The target was an alpha/beta fold hydrolase from Acetobacteraceae, possibly a single domain of the full protein. Its site was a beta strand available for backbone pairing, flanked by helices bearing both hydrophobic and charged side chains.

Target sequence: MILPWPLPHWGCIIGHSDGGIVALRLAAARVIQPEFVITAGAHWVLQENDPARQIYQTINLEKWRVMFGNQISVYNAENPEPDFGKLFTAATHMWLGCDEDAYPGASVKNIQCPLLVVHGDDDMLVSRQQGFELTEQVKGARLLNLPFAKHTLLEDMPERVFPFLQDFMKRITA

Starting minibinder, 68 residues: MDESRRESSRRFVDRLLEALREIRIDPDNVLIIFSSGRPALAGGLSAREIRDLARERGFNPVVVDTAF

In silico complex, binder last:
Amino acid sequence: MILPWPLPHWGCIIGHSDGGIVALRLAAARVIQPEFVITAGAHWVLQENDPARQIYQTINLEKWRVMFGNQISVYNAENPEPDFGKLFTAATHMWLGCDEDAYPGASVKNIQCPLLVVHGDDDMLVSRQQGFELTEQVKGARLLNLPFAKHTLLEDMPERVFPFLQDFMKRITA
Amino acid sequence: MDESRRESSRRFVDRLLEALREIRIDPDNVLIIFSSGRPALAGGLSAREIRDLARERGFNPVVVDTAF
């Protein structure tokens, strides 16, 4: 995915999963200056012993096709030159951190805007330690950790998540 | 994907947009970034669906799906 736009003044960035990694990179590079960032279920670094590595290494085309058949059908219908094998290879290459800049790492310390880190205890991909450590790396960052919440917590538990998002947004703009 | 999850996602987006309006975020300067293609995810709305919903409510966000 190529992000085509340059240097706007943004009111906010909200990123989930891989989108959260991108949100952290954008804020850390200080190429844009958002009023705040909210991330949910995002790795900021993938350490050698991260348990997600086994998950990423065991994913194959067949498992992905079974899990996301509808999305693959939409991808095939809407792209002029679809190549799901190539898409899968590029995605897994990124998740395993094969490119040196796949994750922001220590650059998250450059983030100067308010940051809310959202994490679910039952997230099978992103450990609780990831959310906690990210929060410690960014001065002034806040952590919303939800028991029983899975990787898709923003969609799974909106009634539990939203009051804290709203409170965060009100406090940082007051 | 599960229609219950899609409806839950619509409600979340609606409430998020209302909160952004209350704090007077510029409706043209919102960036939403997500990934619908990660294997452990139970898919929700597409980027197009999120964009369409937001436009109905007076926002023009940039919505990026890093998987598609």

No experiment stood behind these structures or binding outcomes; all were predictions.

In the starting model, L31 and I33 on the binder's first strand made backbone hydrogen bonds with target C12, I14 and H16. The binder's first helix laid F12, L16, L20 and I23 on a surface that included target C12, I14, F36, L165 and M169. Each mutant was made from, and compared with, the best design so far. Residues below are the binder's unless marked as the target's.

Honestly, the mutant with E to P at position 22 and V to N at position 30 looked like a large step backward in the prediction. Helical E22 had grazed target Q166 and K170, and strand residue V30 had rested on target C12. The mutant could not be placed reliably. Proline can break a helix and asparagine suits strands poorly, so either could have been responsible.

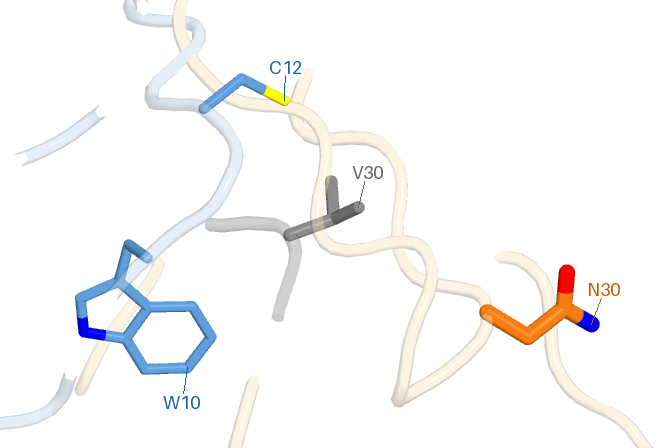
V to N at position 30, overlaid on the earlier pose, with the old side chain gray, the new one orange, and target W10 and C12 blue. Here and below, any dashes link polar atoms that lie close in one sampled model; the text goes by what most predictions agree on, which may be fewer bonds.

The way I saw it, I to F at position 33 with P to A at position 39 was a non-event for predicted binding. F33 kept the backbone pairing and the packing against target I13, G19 and V22, exchanging target A23 for L26. Loop position 39 stayed marginal. The larger ring apparently fitted, but neither substitution was kept.

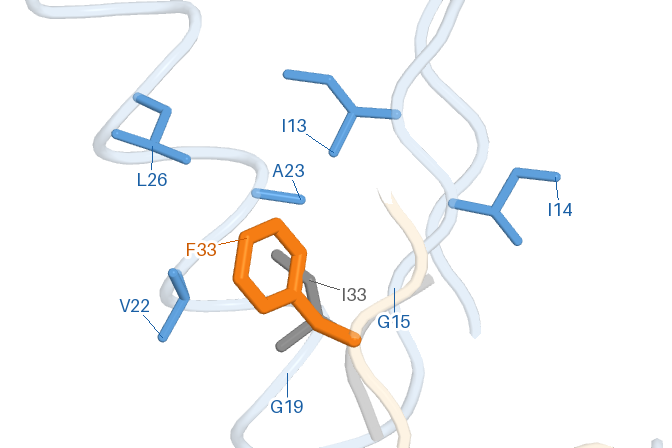
I to F at position 33, with target I13, G19, V22, A23 and L26.

Note: S to N at position 8 with I to R at position 32 was expected to weaken the complex greatly. Helical S8 had only brushed target P158, and strand residue I32 target I14, yet no dependable binding mode emerged. Such slight contacts did not explain the loss.

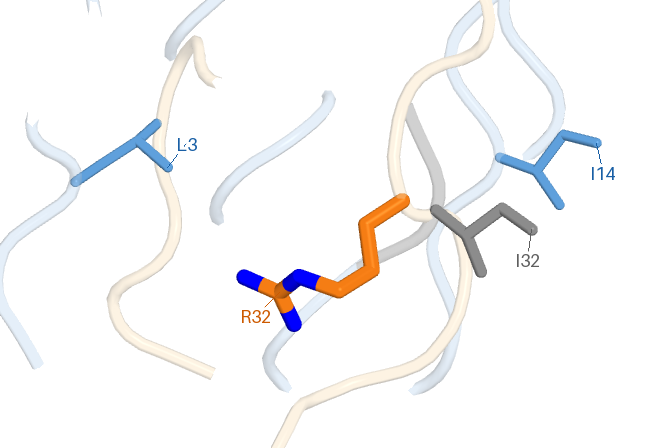
I to R at position 32, overlaid on the earlier pose, with target L3 and I14.

So here was the deal with I to L at position 25 and R to H at position 38: the mutant was predicted to bind about the same. L25 added target C12 and E35 to that loop position's contacts with target G11 and F36. H38 gave up a salt bridge to target D18 and packing against target W95, meeting target L125 instead. Gains and losses may have cancelled, and the starting design stayed.

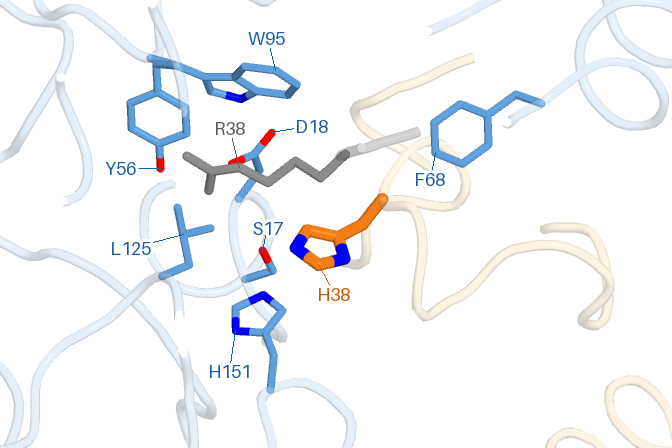
R to H at position 38, with target D18, W95 and L125.

Honestly, the mutant with L to W at position 20 and I to T at position 32 looked like a major computed setback. Helical L20 had sat against target C12, while I32 had skimmed target I14. No trustworthy pose was found. Tryptophan may have been too bulky, though the threonine could not be excluded as a cause.

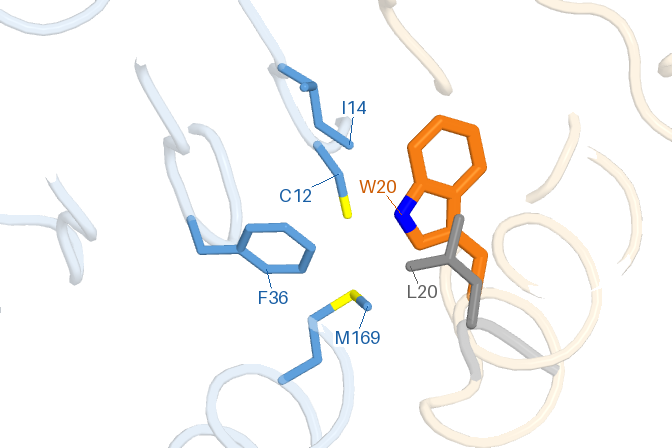
L to W at position 20, with target C12, I14, F36 and M169.

As I saw it, A to E at position 19 with I to F at position 32 made little difference to modelled binding. A19 had lain against target F162, whereas E19 hydrogen-bonded to target Q166 and touched target M169 and K170. F32 packed against target I14, and the pose shifted. The new contacts brought no net benefit, and the pair was dropped.

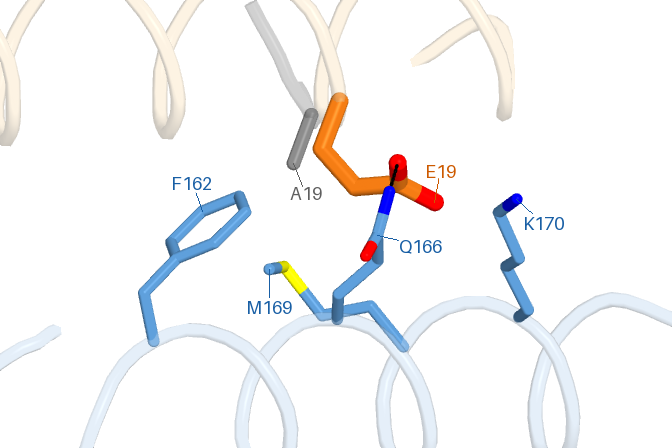
A to E at position 19, with target F162, Q166, M169 and K170.

Note: I to M at position 25 with R to E at position 38 was expected to strengthen the complex. Flexible M25 kept target G11 and F36 and added target C12, while L20 reached target M169. E38 traded the salt bridge for hydrogen bonds to target S17 and the backbone of target D18, despite that residue's like charge. Neither substitution could take sole credit, and both were carried forward.

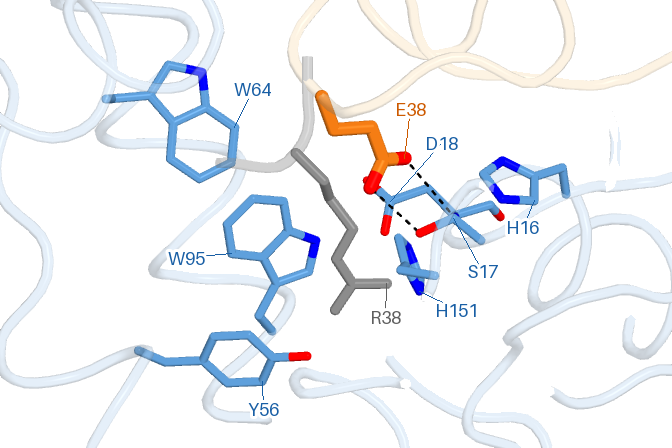
R to E at position 38, with target S17, D18 and W95.

So here was the deal with N to R at position 29 and I to A at position 33: predicted binding improved. R29 retained packing against target W10 and backbone bonds to target G11 and C12, adding contact with target H9 and a salt bridge to target E35. A33 lost target I13 and A23 but kept its backbone bonds, and L31 reached target L26. Since isoleucine, phenylalanine and alanine all preserved the pairing, backbone probably mattered more than size at position 33. This became the best design so far.

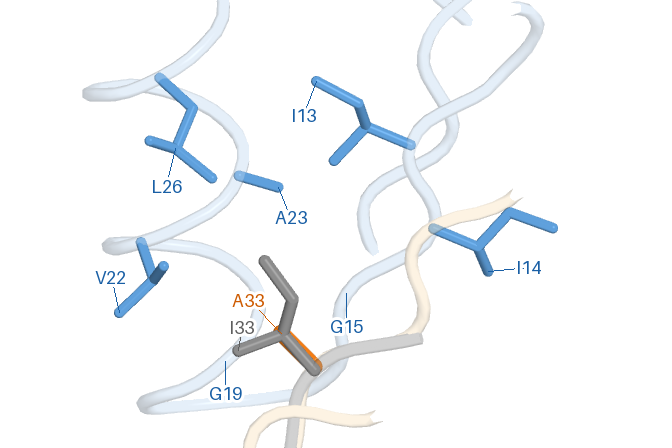
I to A at position 33, with target I13, G19, V22 and A23.

Honestly, the mutant with E to R at position 38 and A to G at position 40 looked like a wash in the model. R38 regained the salt bridge to target D18 but lost the hydrogen bond to target S17. Position 40 still only skirted target H16 and E155. Either charge seemed acceptable at position 38, and the mutant was set aside.

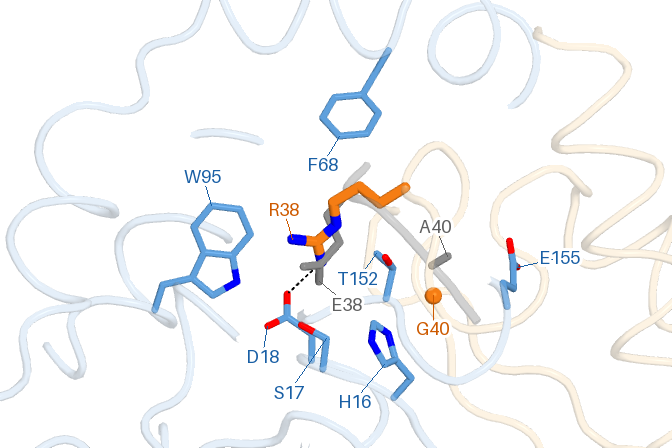
E to R at position 38 and A to G at position 40, old binder overlaid on the new pose, with target H16, S17, D18 and E155.

The way I saw it, R to D at position 5 with L to Y at position 20 was a heavy loss for predicted binding. R5 had grazed target E155, whereas D5 found no stable partner. Y20 still met target C12 and M169, but E22 lost its salt bridge to target K170, and L31 and L41 lost target L26 and H16, respectively. The ring may have disturbed the fit, or the aspartate may have been repelled by nearby acidic residues.

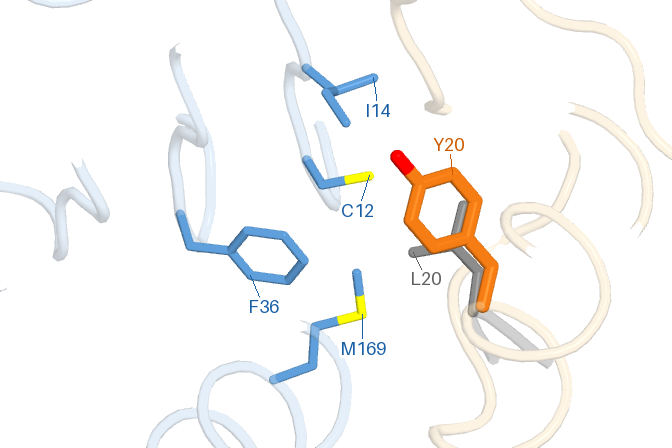
L to Y at position 20, with target C12, I14, F36 and M169.

Note: R to K at position 15 with F to M at position 68 was expected to leave the complex about as stable. K15 preserved the salt bridge to target E159 and the packing against target F162, as suited another long, positive side chain. Terminal M68 held target E78 and N79 but lost target Y75. Neither was retained.

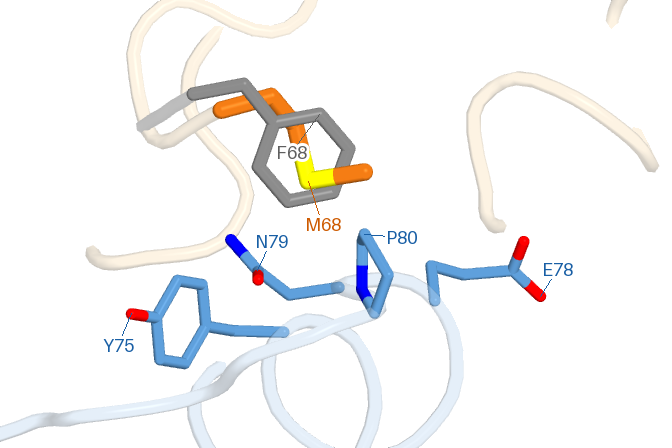
F to M at position 68, with target Y75, E78 and N79.

So here was the deal with L to N at position 41 and G to A at position 43: computed binding stayed about the same. N41 surrendered leucine's backbone hydrogen bond to target H16 and its packing against target H16 and L154. A43 gained a backbone hydrogen bond to target E155, perhaps compensating. The best design so far stood.

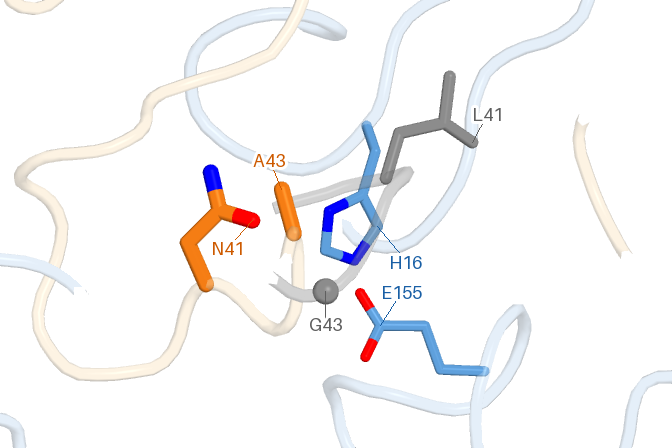
L to N at position 41 and G to A at position 43, old binder overlaid on the new pose, with target H16 and E155.

Honestly, the mutant with F to Y at position 34 and A to G at position 40 looked like an improvement in the prediction. Both positions made only glancing contacts around target H16, before and after, so these did not explain the gain. The pose shifted, bringing the D28 backbone to target Y75, R29 to target F84 and L31 to target F88. E38 lost both its bond to target S17 and its closeness to the charge of target D18. Both substitutions were kept, their separate contributions unresolved.

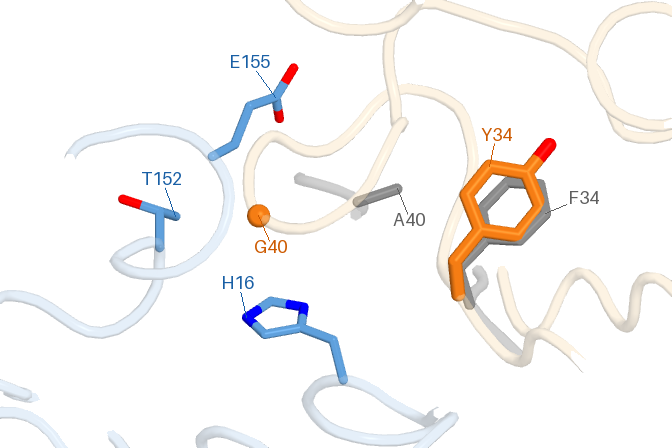
A to G at position 40 and F to Y at position 34, old binder overlaid on the new pose, with target H16, T152 and E155.

To my eye, L to I at position 31 with V to I at position 64 was a non-event for modelled binding. I31 kept its backbone pairing and exchanged target F68 for W10. On the second strand, I64 kept target F68 and added target F88. This hydrophobic patch seemed to tolerate similar side chains, and the pair was not adopted.

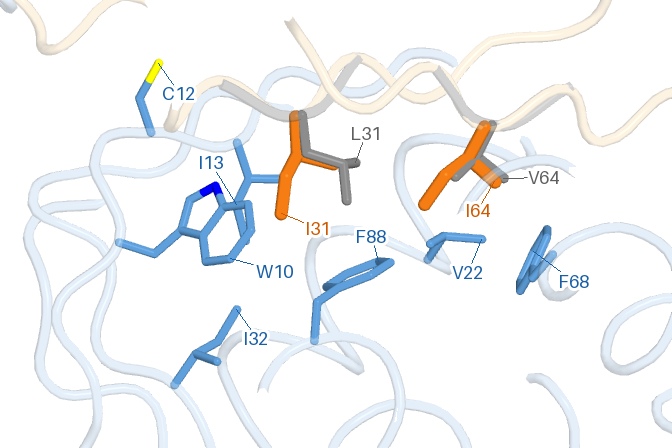
L to I at position 31 and V to I at position 64, with target W10, I13, F68 and F88.

Note: R to F at position 15 with L to I at position 31 was expected to leave binding essentially unchanged. F15 still leaned on target F162 but lost the salt bridge to target E159, suggesting that the bridge was dispensable here. I31 stayed paired while exchanging target F68 and F88 for target W10 and F84. Neither was carried forward.

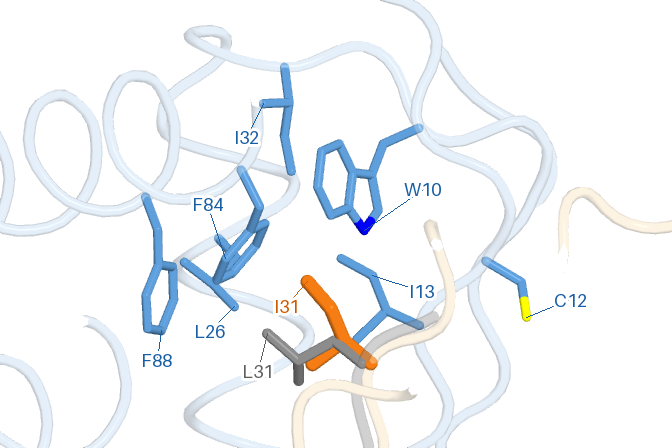
L to I at position 31, with target W10, I13, L26, F84 and F88.

The best design overall carried M25, R29, A33, Y34, E38 and G40, and was predicted to bind far better than the start, with a confidently modelled interface.

Final sequence: MDESRRESSRRFVDRLLEALREIRMDPDRVLIAYSSGEPGLAGGLSAREIRDLARERGFNPVVVDTAF

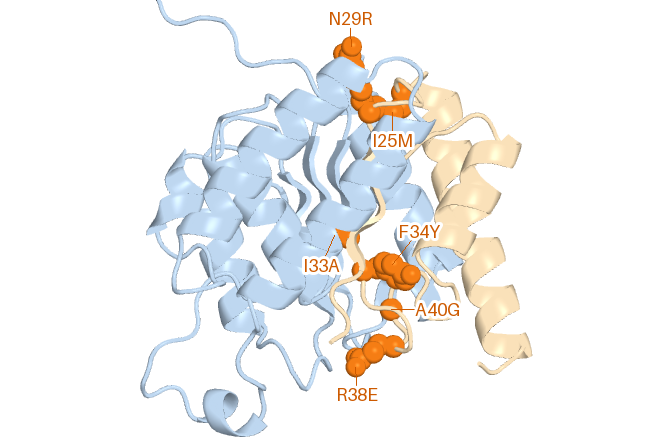
The whole final complex, with the target pale blue, the binder pale orange, and side chains that differ from the start as orange spheres.

The predictions favored a binder that paired its backbone at positions 29, 31 and 33 with target G11, C12, I14 and H16. Around that pairing they favored valine at position 30, a branched hydrophobic residue at 31, and hydrophobic support from V62 and V64. On the helix, F12, L16, L20 and I23 covered a nonpolar surface that included target F36, F162 and M169. The predicted gains came in pairs: M25 with E38, R29 with A33, and Y34 with G40. Positions 15, 33 and 38 accepted quite different side chains. The changes to avoid, each seen only alongside another, were large aromatics at position 20, proline at 22, asparagine at 8 or 30, arginine or threonine at 32, and aspartate at 5.